# Nanobody variants against 1,4-dihydroxy-2-naphthoyl-CoA hydrolase

The target is 1,4-dihydroxy-2-naphthoyl-CoA hydrolase from Pseudomonadota. The site spans its N-terminal strand, neighbouring strands and parts of two helices.

Target sequence: MQTNHTFRLQHKIHFSRCDPAGIIFYPQYFILFNDLVESWIDAILPGGYQGLIGERRVGMPTVHIESEFRAISRFGEQVWLELEVARLGNRSITLAWRCVGMDDVVRMSAVQTIVTTSLETHTSIAIPEDLRAALERAAPASG

Starting nanobody (VHH), 124 residues: DVQLVESGGGLVQPGGSLRLSCAASGRTSSTKVMGWFRQAPGKEREFIGAIILSNRALYYAVSEKGRFTISRDNSKNTLYLQMNSLRPEDTAVYYCAAVRSKIIHDFLENPAYWGQGTLVTVSS

Modelled complex:
């Protein structure tokens, strides 16, 4: 990556996200990262995530996701949820996610590709210009 | 108006650590993003990182592998920059800044409030 922009939130692993052994149940990571993406869009676009989806009718469906689970996260721990733009295409955005402990150990990571779509036609569209500009400040240069 | 006062700068040896403080006073409830920039001699001002005060989200641009960490003391209206593993290239004047918008782009382009800066010199 040519840009070092990282968006991160600190999160406490709550009891409700854990299995009976007190360890985060793996699907909960994807919910946490989706919430992180929403918070990120809220920070980079004036209308935020709700404005983009609800008012402008621009969808961002996931078309591919890969993940690795490297270490456990326990009930009551503080972790960092981190997000970076990995790649920016004409109609697609690739995001890198990490859950990192306070000990700087990566607990879980994922790479997600989303495609911008019209919720009116349900077909892919070019990334809207204002969203592209915001993403380009956070993304590596692409050829 | 909001006043920002940095402190904690000084001379430090390579590999050392330093913590900068930014005390905010005045009408601080109107600020939504606070953060740090630096400017080395002969170079343009460089964004380091920022915090969105409402949810404590952090946005970092300059530090490789987490050498710099931003934190905040809500009870004191004080923002911190912890700098570890310092190198001579980190020598610069460090500025605290703030903006009334919650949008990171507005902070990056044109912060509304600036401190006077604190000098950090990394030299043996």
């Amino acid at each position: 990556m040519q840009t070092n922009h990282t968006f991160r939130l600190q999160h406490k692993i709550h009891f409700s996200r854990c299995d009976p052994a007190g360890i985060i149940f793996y699907p909960q990571y994807f919910i946490l990262f989706n919430d992180l993406v929403e918070s990120w869009i809220d920070a980079i676009l004036p209308g935020g995530y709700q404005g983009l989806i609800g008012e402008r009718r621009v969808g961002m469906p996931t078309v591919h996701i890969e993940s690795e689970f490297r270490a456990i996260s326990r009930f009551g721990e503080q972790v960092w949820l981190e997000l970076e733009v990995a790649r920016l295409g004409n109609r697609s955005i690739t995001l890198a996610w990490r859950c990192v402990g306070m000990d700087d150990v990566v607990r879980m990571s994922a790479v997600q590709t989303i495609v911008t779509t019209s919720l009116e036609t349900h077909t892919s569209i070019a990334i809207p210009e204002d969203l592209r500009a915001a993403l380009e400040r956070a993304a590596p240069a692409s050829g | 108006d909001v006043q920002l006062v940095e402190s904690g700068g000084g001379l430090v040896q390579p590999g050392g650590s330093l913590r900068l403080s930014c005390a905010a006073s005045g009408r601080t409830s109107s600020t939504k993003v606070m953060g740090w920039f630096r400017q080395a001699p002969g170079k343009e001002r460089e964004f380091i990182g920022a915090i969105i005060l409402s949810n404590r989200a952090l946005y970092y641009a300059v530090s490789e592998k987490g050498r710099f960490t931003i934190s905040r003391d809500n009870s004191k209206n004080t923002l911190y920059l912890q700098m570890n593993s310092l190198r001579p290239e980190d020598t610069a004047v460090y500025y605290c800044a703030a903006v009334r918008s919650k949008i990171i782009h507005d902070f990056l382009e044109n912060p509304a409030y600036w401190g006077q800066g604190t000098l950090v010199t990394v030299s043996s």

Every structure and binding outcome here is computed rather than measured. Numbering runs sequentially along each chain, with no antibody scheme, and residues belong to the binder unless marked as the target's.

## 1. E109D

Put simply, E109D is predicted to make this binder stick to the target more tightly. In CDR3, E109 lies against target R137 and forms a salt bridge with it. Aspartate keeps the bridge without the packing, so the shorter acid may hold the charge pair with less side-chain freedom to lose. This variant becomes the running best.

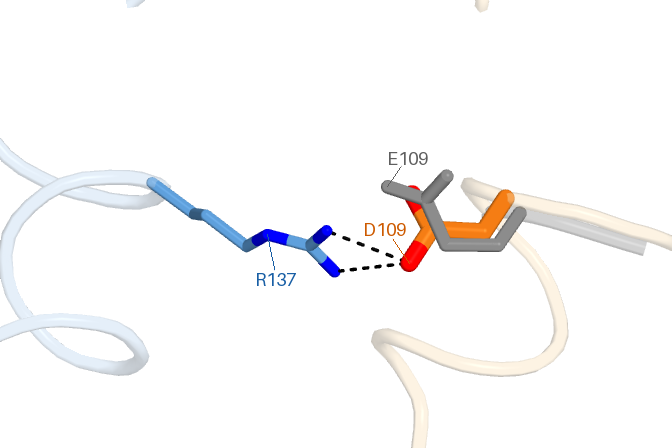
E109D beside target R137, with the old side chain gray, the new one orange and target residues blue. Here and below, any dashes link polar atoms that lie close in one sampled model; the discussion ignores those that don't recur across predictions.

## 2. R56E and L58D

Flag on R56E with L58D: a large predicted affinity loss. In CDR2, position 56 only grazes target L9 before and after. D58 keeps the backbone hydrogen bond to target R8, but trades leucine's packing on target R8 and W80 for a salt bridge to that arginine. Lost nonpolar contact is a plausible cause, though the pair does not separate the edits.

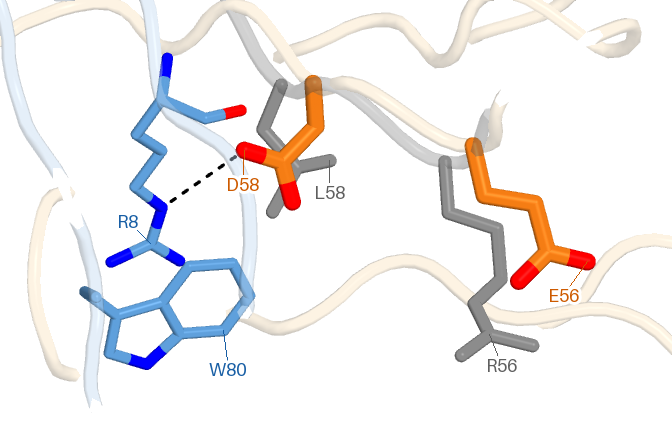
L58D and R56E, with target R8 and W80.

## 3. I103W and H105E

Next to the running best, the I103W and H105E variant is predicted to bind far worse. In CDR3, I103 rests on target A43, I44 and P46, and H105 on target I44, A134 and R137. The variant cannot be placed reliably, so there are no new contacts to show whether bulk or charge is responsible.

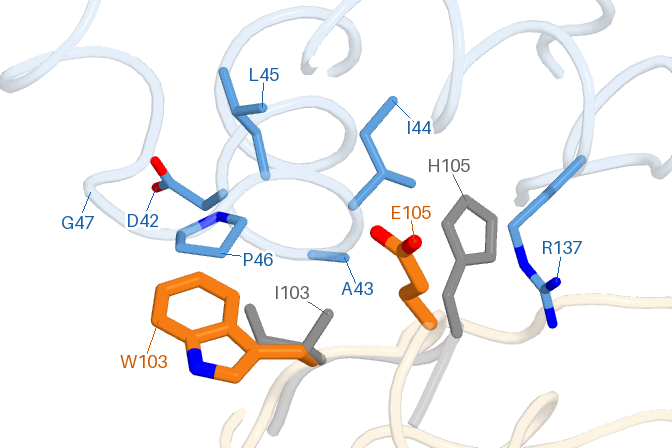
I103W and H105E, with target D42 through G47 and R137.

## 4. I103F and H105V

With I103F and H105V, modelled binding underperforms the running best by a wide margin. F103 keeps target P46 but shifts from target A43 and I44 to D42 and L45. V105 retains target I44 and A134 while losing R137. Either change could account for the drop.

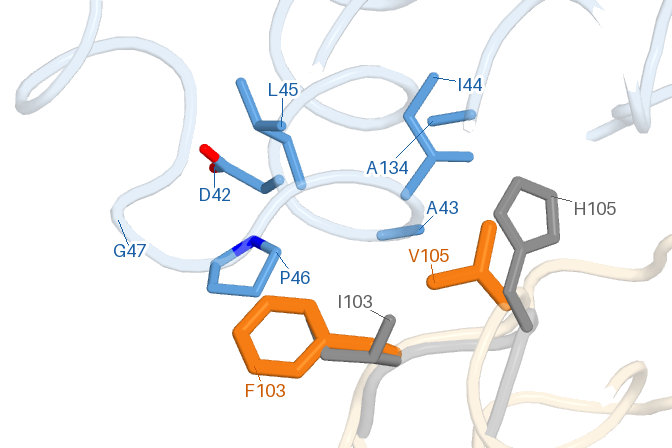
I103F and H105V, with target D42 through G47 and A134.

## 5. I104Y

The I104Y variant is compared with the running best, and its computed binding is judged worse. The backbone hydrogen bond to target A43 survives, and the tyrosine adds packing on target I44 and a hydrogen bond to target H5. Other contacts appear too, but Y59 loses its own bond to target H5, and H105 leaves target I44 and A134. The larger ring seems to unsettle its neighbours.

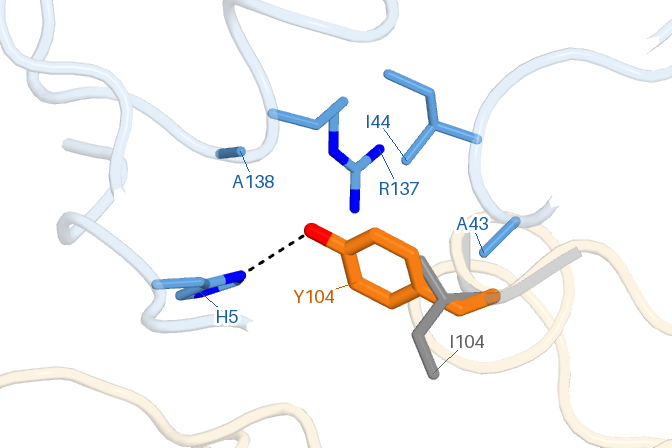
I104Y, with target H5, A43, I44, R137 and A138.

## 6. L58M

Put simply, L58M is expected to leave this binder sticking about as before. Methionine keeps the backbone bond to target R8 and the contact with target W80, though it no longer lies along the arginine. A nonpolar side chain reaching the tryptophan appears sufficient. The running best keeps leucine.

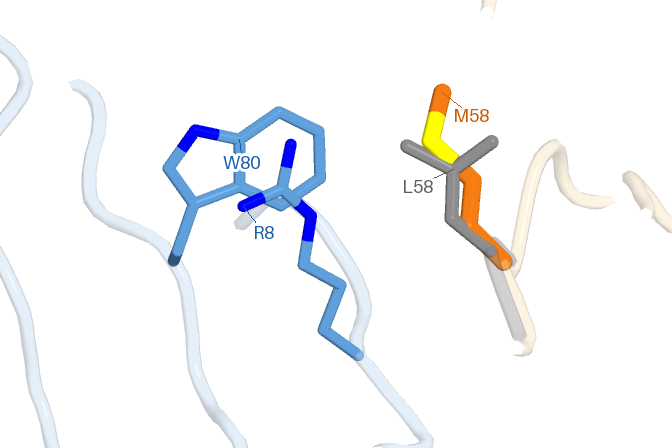
L58M, with target R8 and W80.

## 7. D109I

Flag on D109I: a predicted affinity loss. Isoleucine touches target R137 but cannot form the salt bridge. H105 gains a hydrogen bond to that arginine while losing target I44 and A134. Packing seems a poor substitute for a charge pair here.

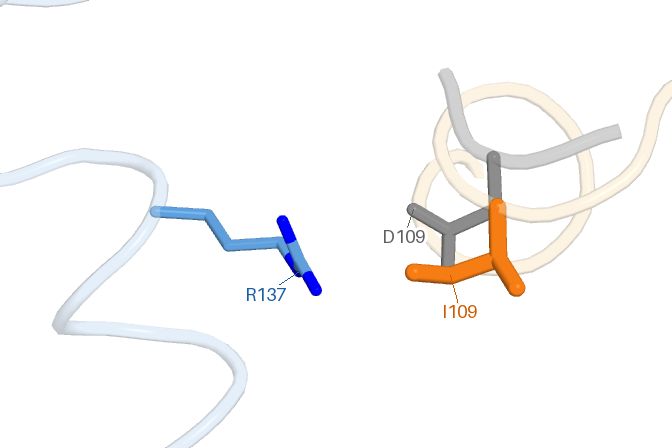
D109I, with target R137.

## 8. Y59S

Next to the running best, the Y59S variant is predicted to bind better. In CDR2, Y59 hydrogen-bonds to target H5 and lies against target H5 and F7, whereas serine only brushes that strand. Meanwhile I104 reaches target F7, L108 reaches target H5, and H105 bonds to the backbone of target A134. Removing the tyrosine may let CDR3 settle closer. Y59S joins E109D in the running best.

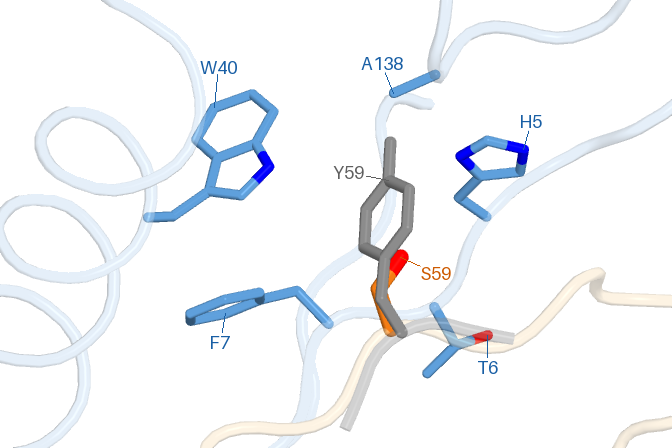
Y59S, with target H5, T6, F7, W40 and A138.

## 9. L58D

The L58D variant's modelled binding falls far short of the running best. Leucine's contacts with target R8 and W80 give way to a complex with no dependable arrangement. The edit is thus damaging without R56E, probably because a short, charged side chain cannot cover the tryptophan as leucine and methionine do.

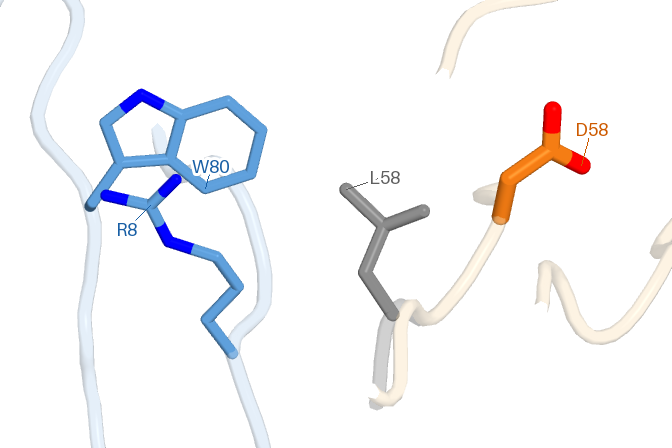
L58D laid onto the earlier design's pose, with target R8 and W80.

## 10. S59F and A112D

The S59F and A112D variant is weighed against the running best, and its predicted binding is judged better. Where serine made little contact, F59 spans target H5 and F7 on the strand and target W40, A43 and I44 on the helix. I104 moves from target F7 to I44, H105 bonds to the backbone of target I44, and I103 loses target A43. Framework F47 shifts from target H5 to T3.

Position 112 in CDR3 has no consistent contact either way, which makes F59 the likelier contributor, although neither edit is tested alone. Both are carried forward.

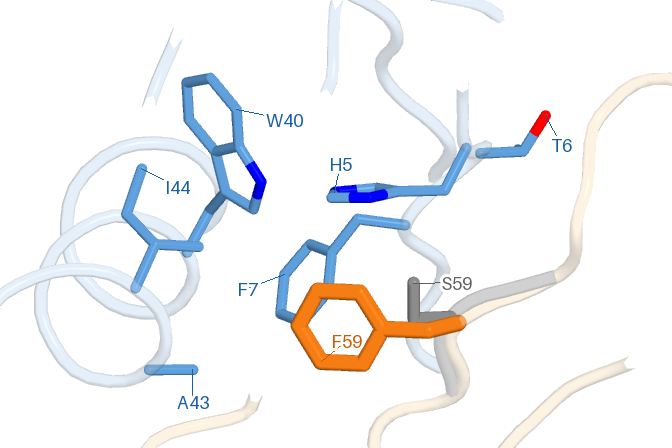
S59F, with target H5, T6, F7, W40, A43 and I44.

## 11. F59W

Put simply, F59W is predicted to make this binder stick less tightly. Tryptophan keeps target H5 and F7 but loses target W40, A43 and I44, and F47 returns to target H5. The double ring is probably too large to sit between strand and helix.

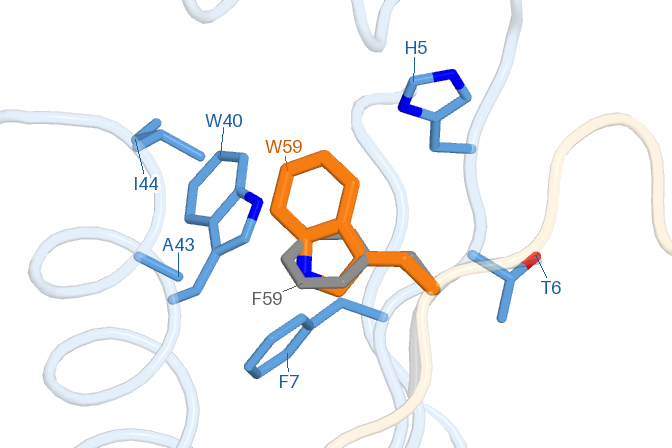
F59W, with target H5, T6, F7, W40, A43 and I44.

## 12. F59Y and I103V

Flag on F59Y with I103V: a large computed affinity loss. Like tryptophan, tyrosine holds target H5 and F7 but gives up the helix contacts. V103 adds target I44 and L45 to the existing contact with target P46. The tyrosine hydroxyl may fit poorly in the largely nonpolar space, but this pair alone cannot assign the loss.

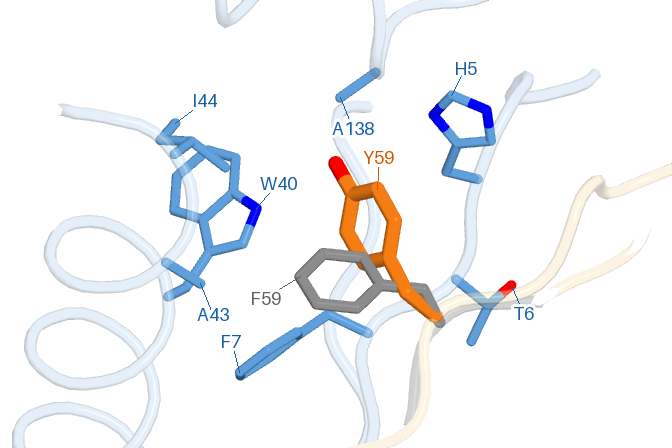
F59Y, with target H5, F7, W40, A43 and I44 among the residues drawn.

## 13. I103N

Next to the running best, the I103N variant is predicted to bind about equally well. Isoleucine rests on target P46, while asparagine only skims target A43 through P46. That packing apparently contributes little in this design. I103 stays.

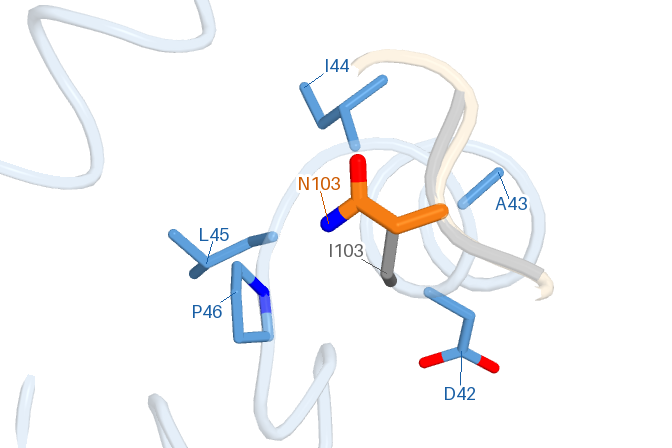
I103N, with target D42 through P46.

## 14. I103V

The I103V variant's modelled binding parallels the running best. Valine keeps target P46 and adds target I44, while H105 loses its packing there. Since I103V is neutral alone, F59Y is the probable source of the loss in variant 12. The running best is unchanged.

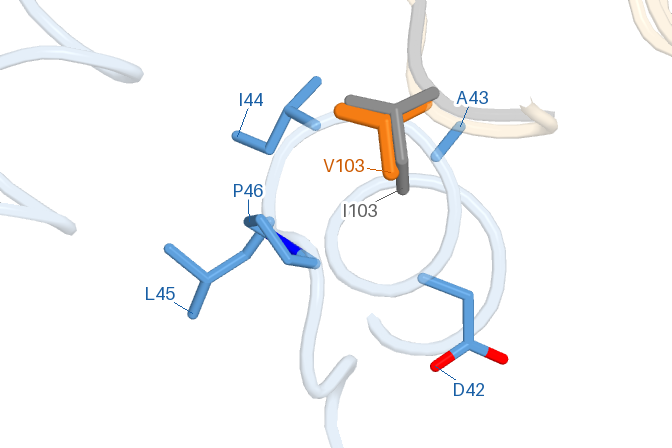
I103V, with target D42 through P46.

## 15. A57K

The A57K variant is set against the running best, and its predicted binding is judged far worse. In CDR2, the small A57 sits against target F7 and L9. With lysine, no trustworthy bound arrangement emerges. A long, charged side chain presumably cannot fit against this nonpolar patch.

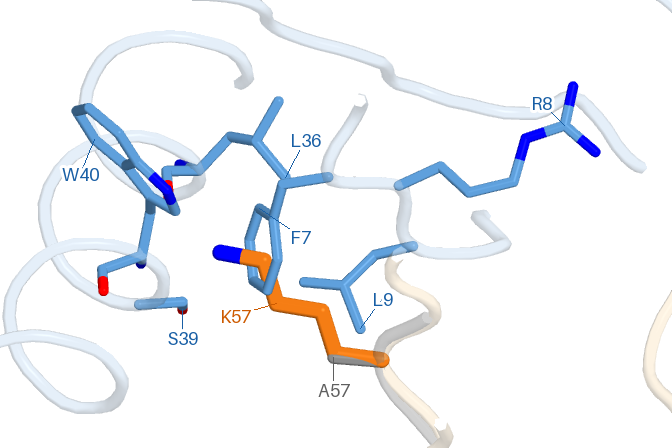
A57K laid onto the earlier design's pose, with target F7, R8, L9, L36, S39 and W40.

## The overall best

Variant 10 ranks highest, with predicted binding far better than the start. It differs from the start by Y59F, E109D and A112D.

Final sequence: DVQLVESGGGLVQPGGSLRLSCAASGRTSSTKVMGWFRQAPGKEREFIGAIILSNRALFYAVSEKGRFTISRDNSKNTLYLQMNSLRPEDTAVYYCAAVRSKIIHDFLDNPDYWGQGTLVTVSS

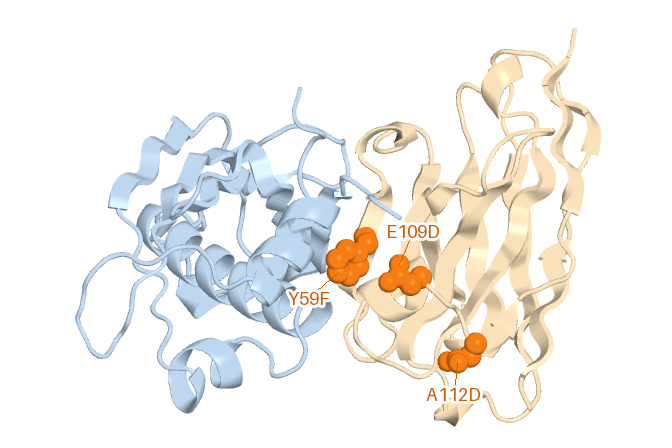
The final complex, with the target pale blue, the binder pale orange and side chains that differ from the start as orange spheres.

## What this target wants

The predictions favor a binder that pairs with the target's N-terminal strand and also holds the adjacent helices. The backbones of L58, Y60 and V62 bond to target R8, T6 and N4 respectively, and that of I104 to target A43.

In CDR2, they favor a small residue at 57 against target F7 and L9, leucine or methionine at 58 against target W80, and phenylalanine at 59 bridging strand and helix. In CDR3, they favor aspartate at 109 opposite target R137. The best design also keeps I104 and H105 against the helices, while position 103 tolerates valine or asparagine.

The predictions argue against lysine at 57, aspartate at 58, tyrosine or tryptophan at 59, tyrosine at 104 and isoleucine at 109. An aromatic residue at 103 combined with replacement of H105 also fares badly, though the share of each edit is unresolved.